User: A loop leucine, surrounded by binder side chains, stands out in this site on exodeoxyribonuclease III from Percomorphaceae. How do mutations in my 81-residue minibinder affect the fit?

Target: MSDYKTIVFFDLETTGLDTTVCDIIQLSAICGDRAYNVYILPGRDFDVGAKLVTGFSVRNNSLFLGENPVDTTPLQEALTNFITFLRSFQRPVLLAAHNARRFDVPVLTRVLRQCLLWQEFQQVVSGFLDTLPLSKNLFDNLSSYSQETLVQDFLGRTYNAHNATEDARMLQELFKAWRPERADILNCITMTRL

Starting binder: EKKFNLDPDKLMGMSEEELYDMIRWLSRNPSEFQKYLEDLDDEQYEFFMSAILSLEKQGEIEGPMFSAGNVQIFFKGDIYQ

Computed backbone of the complex, before any changes:
Amino acid sequence: MSDYKTIVFFDLETTGLDTTVCDIIQLSAICGDRAYNVYILPGRDFDVGAKLVTGFSVRNNSLFLGENPVDTTPLQEALTNFITFLRSFQRPVLLAAHNARRFDVPVLTRVLRQCLLWQEFQQVVSGFLDTLPLSKNLFDNLSSYSQETLVQDFLGRTYNAHNATEDARMLQELFKAWRPERADILNCITMTRL
Amino acid sequence: EKKFNLDPDKLMGMSEEELYDMIRWLSRNPSEFQKYLEDLDDEQYEFFMSAILSLEKQGEIEGPMFSAGNVQIFFKGDIYQ
Repeated sequence: MSDYKTIVFFDLETTGLDTTVCDIIQLSAICGDRAYNVYILPGRDFDVGAKLVTGFSVRNNSLFLGENPVDTTPLQEALTNFITFLRSFQRPVLLAAHNARRFDVPVLTRVLRQCLLWQEFQQVVSGFLDTLPLSKNLFDNLSSYSQETLVQDFLGRTYNAHNATEDARMLQELFKAWRPERADILNCITMTRL
Repeated sequence: EKKFNLDPDKLMGMSEEELYDMIRWLSRNPSEFQKYLEDLDDEQYEFFMSAILSLEKQGEIEGPMFSAGNVQIFFKGDIYQ
């Protein structure tokens, strides 16, 4: 019996654009009212531009968001706890993120393999859903398919795109508003078992 | 500021100078940046991202970010200290 109807929405904040080397600094996941959020101390401080836009900085080997220190968890433990959160849904889930195929998937997959957690992850995640192509398939001729624009167009809201928890929550609300059919969802999935 | 006409099919034939000028314009026009990236196929995307990463290695770009499916970059000199 196939059981991938549970969709968990997630987002990553990272230290850069290079999916082969960047560090995850925040991992957030939302399903219904359930949430997982973790901050991970990166290996180096942020450039000035990134600090101004995101509010993240590293001072005295501590991660700050604005002027507030945030608690961090080592990467291995953060990913293990993430897998435990995903396992609690009792059946393998789909992990969904916007533009995930080009960024979130390769980053997350790399760090899971590096931590030797990929096989354990595959037991709890059957596939990744990319909501960017999903949105393009559902709605022709929008001016933009960025998550920020979609949230404004479909939900009438603006939000801070540099907070992974808020990003994941807004993506869940978009998905609810879209009410996509099963066939549309399946066309935008990358399976974890190949 | 004049609108930059963007055609993914011309990307692979651009000179380095043209490409860097286009990237700089896109960094100042986030909606057009995201739209341009959405229209790239995988080969074009990898080429374009490689150019961005090269600019970062050269010290021309600071603090590139990816969040909620968006790429954001900052050219040195566009950031007020």

Advisor: That leucine is the target's Leu17, met by the binder's Met49, Pro64, Phe66 and Val71. Nearby, the binder's third and fourth helices hold target Arg102, while its Ser67 reaches into a polar patch around target Glu13 and Asp167. All structures and binding changes here are a model's calculations, not measurements. Each mutant is compared with the running best, initially your starting binder.

User: What about Tyr45Asp in helix 4 with Val71Ile in strand 2?

Advisor: Computed binding drops sharply. Asp45 replaces the tyrosine's packing on target Arg102 with a salt bridge, but binder Asp42 loses its bridges to target Arg101 and Arg102, and binder Leu40 its backbone hydrogen bond to Arg102. Ile71 still meets target Leu17. The disturbed arginine network seems the likelier cause, though neither mutation appears alone.

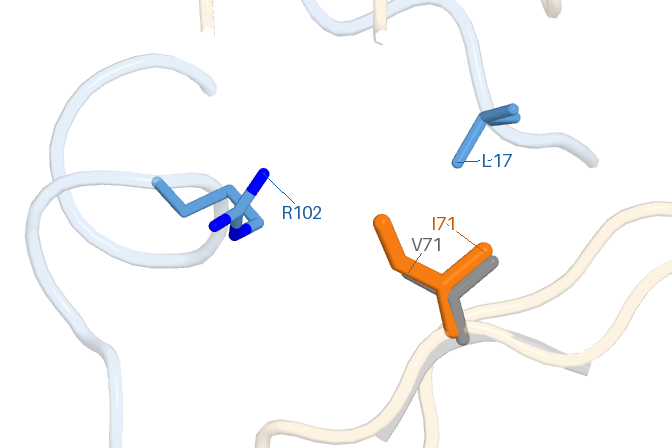
Val71Ile with target Leu17 and Arg102, the old side chain in gray, the new in orange and target residues in blue. In every panel, a dashed line is a polar contact in that particular model; some don't hold up in repeat predictions, and the text doesn't count them.

User: And Met65Val, in strand 1?

Advisor: Predicted affinity hardly changes. Methionine rests on target Thr54; valine keeps that contact and adds Ala50 and Val53 on the same helix. The broader contact brings no evident benefit, so Met65 stays.

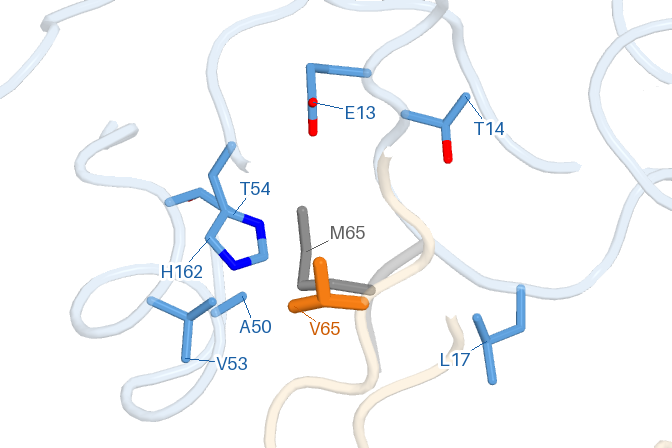
Met65Val near target Ala50, Val53 and Thr54.

User: How does Ser67Asn, further along that strand, fare?

Advisor: The mutant is predicted to bind more weakly. Both side chains hydrogen-bond to the backbone of target Ala161, but asparagine trades serine's bonds to target Glu13 and Asp167 for one to His162 and packing on Ala161. A compact hydroxyl probably suits this acidic spot better than a longer amide.

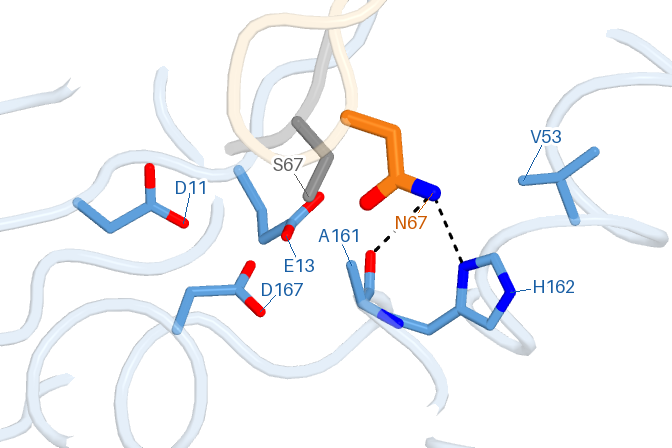
Ser67Asn among target Glu13, Ala161, His162 and Asp167.

User: What does Gln72Tyr do in strand 2?

Advisor: Computed binding goes up. Glutamine only grazes target Val53 and His162, whereas tyrosine settles against His162. An aromatic ring offers histidine a broad, flat partner, which plausibly outweighs binder Ala68 losing touch with target Gln147. This mutant becomes the running best.

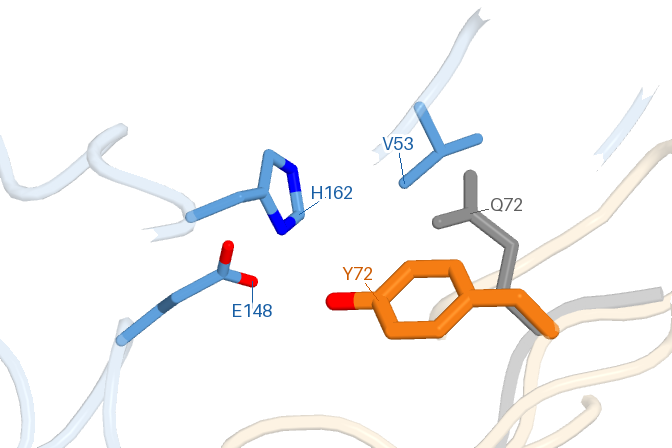
Gln72Tyr with target Val53, Glu148 and His162.

User: What about Gly69Ser, in the loop between the strands?

Advisor: By the model, it is much less likely to bind. Glycine's backbone hydrogen-bonds to target Asn99; serine instead lies against target His98 and bonds to its backbone. Binder Phe66 also leaves Asn99, and new contacts around target Ser146 do not compensate. The turn may need glycine's backbone freedom to sit properly.

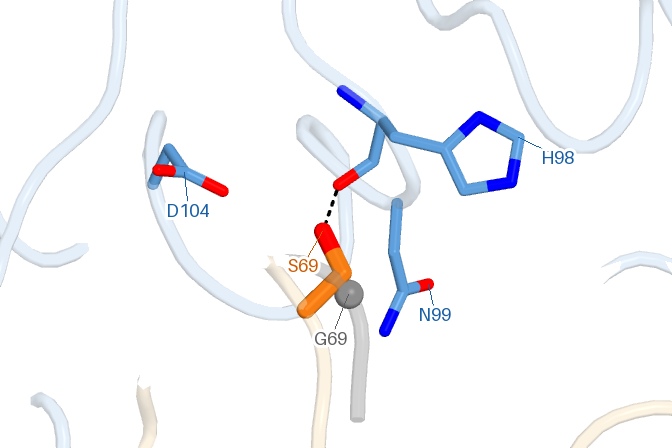
Gly69Ser beside target His98, Asn99 and Asp104.

User: And Ala68Gly, next door?

Advisor: Predicted affinity decreases. Alanine's packing on target Asp167 gives way to a backbone hydrogen bond with target Ala161, and binder Asn70 gains a bond to target Glu148. However, binder Phe66 and Gly69 both let go of target Asn99, which may matter more.

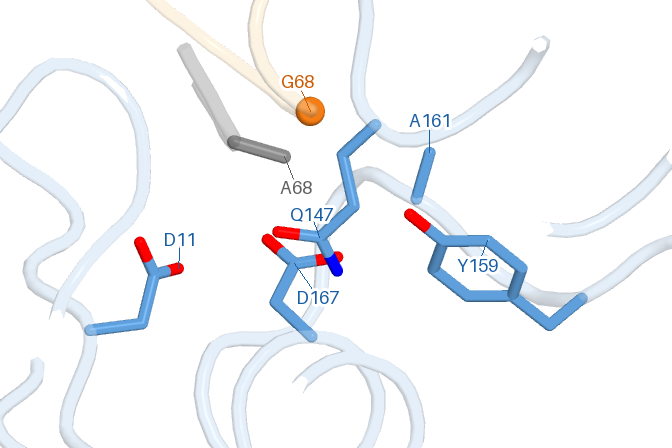
Ala68Gly near target Gln147, Ala161 and Asp167.

User: What happens with Met65Phe in strand 1?

Advisor: The mutant is predicted to bind far more weakly. Methionine lies on target Val53 and Thr54 in the running best, but the ring goes to Asp47 and Ala50, and the binder shifts position. Its Phe66 loses target Asn99, and its Glu38 loses target Lys136. Since valine was tolerated, the ring's rigid bulk is a reasonable suspect.

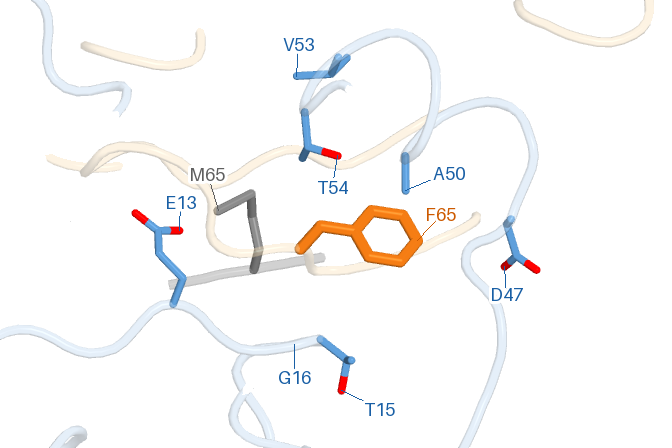
Met65Phe with target Asp47, Ala50, Val53 and Thr54.

User: How about Leu37His in helix 3 with Pro64Ala, just before strand 1?

Advisor: Computed binding stays about level. Position 37 bonds to target Arg102 through its backbone, which histidine can also supply, and alanine touches target Leu17 as proline did. Binder Glu38 slips off target Lys136 without apparent cost. Neither mutation is carried forward.

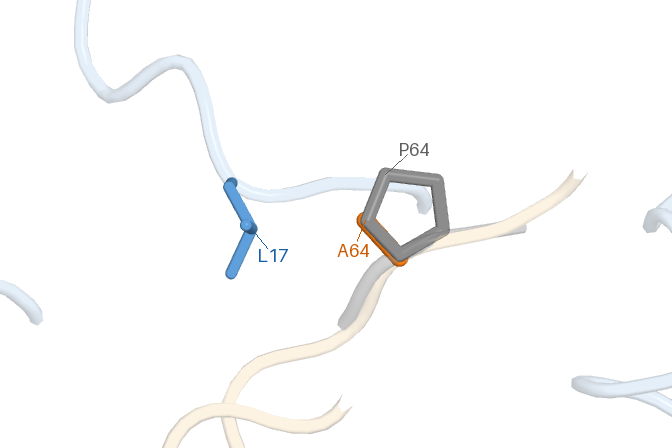
Pro64Ala against target Leu17.

User: And Tyr45Leu with Met49Leu, both in helix 4?

Advisor: Predicted affinity falls steeply. Tyr45 lay against target Arg102 and Met49 against target Leu17, but the model cannot place this mutant reliably, so there are no new contacts to interpret. Keeping both positions hydrophobic is evidently not enough, and either mutation could be responsible.

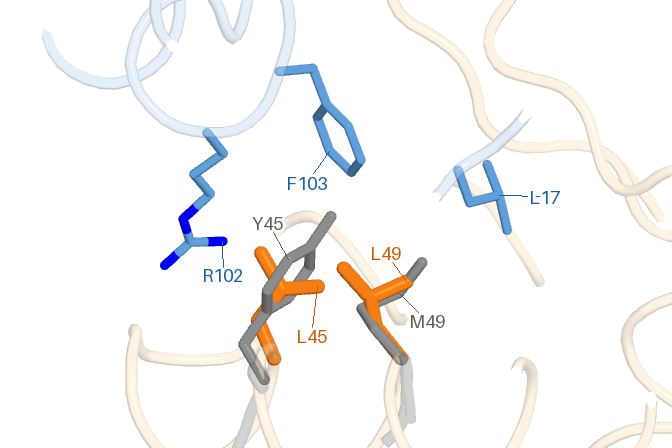
Tyr45Leu and Met49Leu with target Leu17, Arg102 and Phe103.

User: What does Pro64Val do in the loop before strand 1?

Advisor: This mutant is less likely to bind, by the model. Valine keeps proline's contact with target Leu17 and adds Gly16, while binder Ile79 loses target Val48. The contacts do not clearly explain the decline; perhaps a branched side chain suits this loop less than proline or alanine.

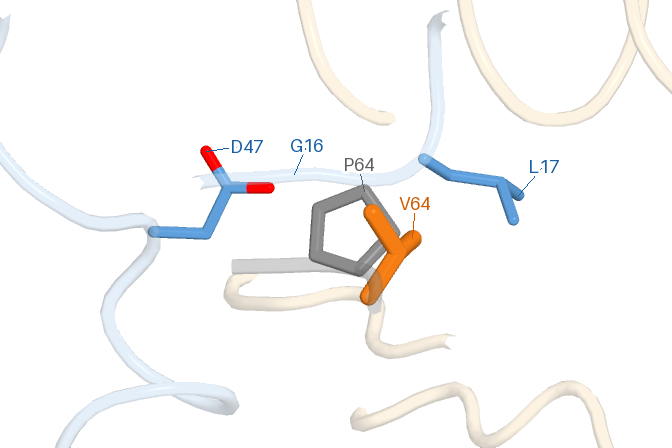
Pro64Val beside target Gly16, Leu17 and Asp47.

User: What about Asp39Asn in helix 3 with Met49Ile in helix 4?

Advisor: The pair is predicted to bind more tightly. Asp39 had no consistent partner, and Asn39 only brushes target Lys136. Isoleucine takes over methionine's place on target Leu17, and binder Glu38 gains packing on target Tyr145. A stiffer hydrophobic side chain might help, as might removing a negative charge, but the effects cannot be separated. Both mutations join Tyr72 in the running best.

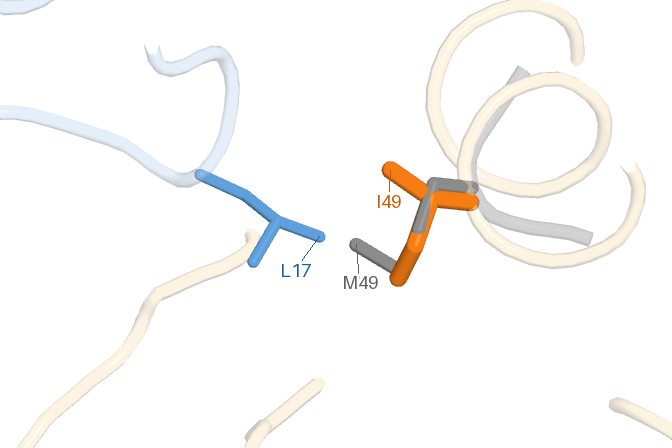
Met49Ile against target Leu17.

User: And Ile49Asn at that helix 4 position?

Advisor: Computed binding goes down a long way. Asparagine scarcely reaches target Leu17, where isoleucine sat snugly. Binder Phe66 also loses its packing on Leu17, and binder Pro64 its backbone hydrogen bond to it. A polar amide is a poor partner for leucine and seems to loosen the surrounding cluster.

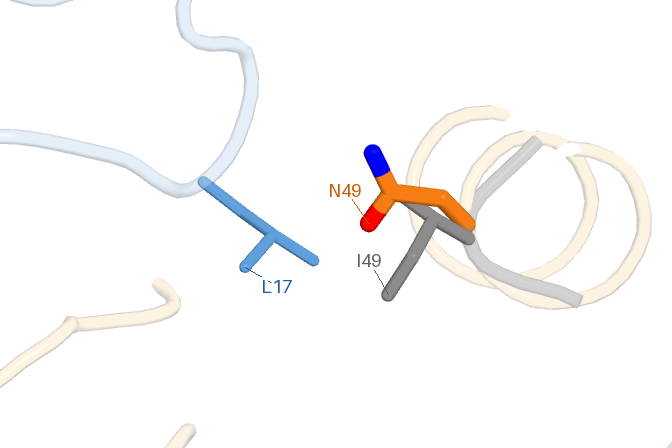
Ile49Asn beside target Leu17.

User: How does the loop mutation Ala68Gly behave in the current running best?

Advisor: Predicted affinity is essentially unchanged. Alanine here only skims target residues such as Gln147, Ala161 and Asp167, and so does glycine. Binder Asn70 again bonds to target Glu148, but this time binder Gly69 keeps its bond to target Asn99, which may explain the different result. Ala68 stays.

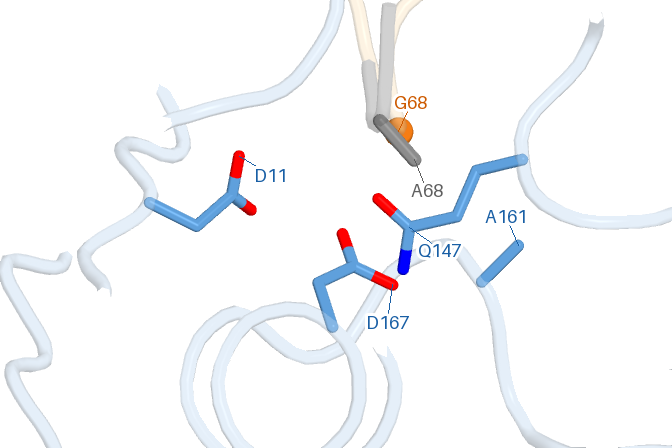
Ala68Gly with target Asp11, Gln147, Ala161 and Asp167.

User: What if Met65Val in strand 1 accompanies Ala68Gly?

Advisor: Together they are predicted to bind more weakly. Valine keeps target Ala50 and Val53 but loses the methionine's contact with Thr15. Gly68 makes only glancing contacts, and binder Gly69's bond to target Asn99 disappears. Each mutation has been neutral alone in some background, which does not guarantee a neutral combination.

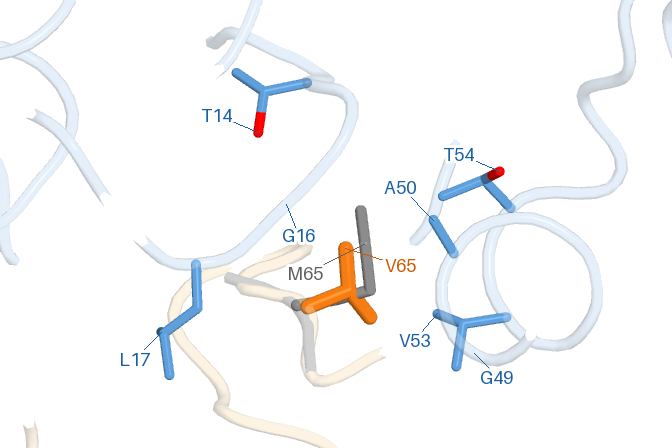
Met65Val near target Ala50, Val53 and Thr54.

User: And Lys35Tyr in helix 3 with Ala68Phe in the loop?

Advisor: Computed binding goes down. Tyr35, like the lysine, hardly touches target Ser143. Phe68 goes beyond alanine's light contacts to pack on target Tyr159 and Asp167, yet binder Gly69 again loses its bond to target Asn99. The ring may displace the turn, although a contribution from Tyr35 cannot be excluded.

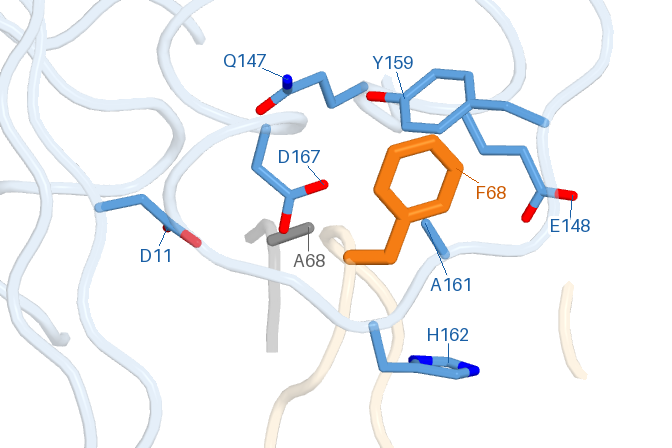
Ala68Phe among target Tyr159, Ala161 and Asp167.

User: What about Met65Phe in strand 1 with Tyr72Met in strand 2?

Advisor: The model makes this mutant less likely to bind. Phe65 keeps target Ala50 and Val53, exchanging Thr15 for Thr54, and Met72 still meets target His162, though without a ring. Binder Glu62 and Gly63 lose target Asp47, and binder Phe74 loses target Gly49. Earlier mutants give reason to suspect both mutations.

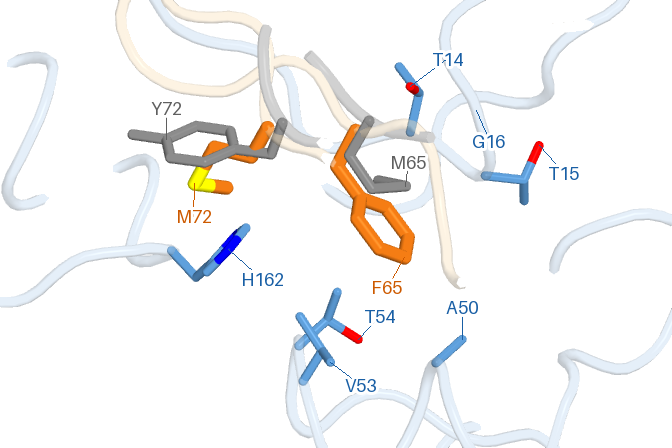
Met65Phe and Tyr72Met with target Ala50, Val53, Thr54 and His162.

User: Which design comes out best overall?

Advisor: The one carrying Asp39Asn, Met49Ile and Gln72Tyr. It is predicted to bind far more tightly than the start, and its interface is modelled with confidence.

Final binder: EKKFNLDPDKLMGMSEEELYDMIRWLSRNPSEFQKYLENLDDEQYEFFISAILSLEKQGEIEGPMFSAGNVYIFFKGDIYQ

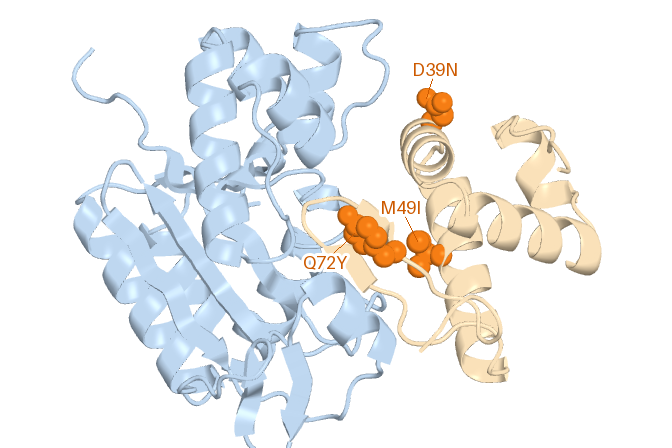
The whole final complex, with the target pale blue, the binder pale orange and side chains differing from the start as orange spheres.

User: So what does this target want from a binder?

Advisor: The predictions favor hydrophobic cover for target Leu17, supplied by binder Ile49, Pro64, Phe66 and Val71, and an aromatic ring at binder position 72 against target His162. At target Arg101 and Arg102, they favor keeping the binder's acidic Asp42, with Tyr45 and backbone hydrogen bonds also holding Arg102. Both mutants replacing Tyr45 fare much worse, though each has another mutation.

In the polar patch, they favor small binder residues: serine at 67 for target Glu13, alanine at 68, and glycine at 69, whose bond to target Asn99 is missing from several mutants predicted to bind more weakly. Binder position 65 suits methionine, with valine sometimes tolerated. They argue against asparagine at 49 or 67, valine at 64, phenylalanine at 65 and possibly 68, serine at 69, and new contacts gained at the expense of those holding the target's Leu17, Asn99 and Arg102.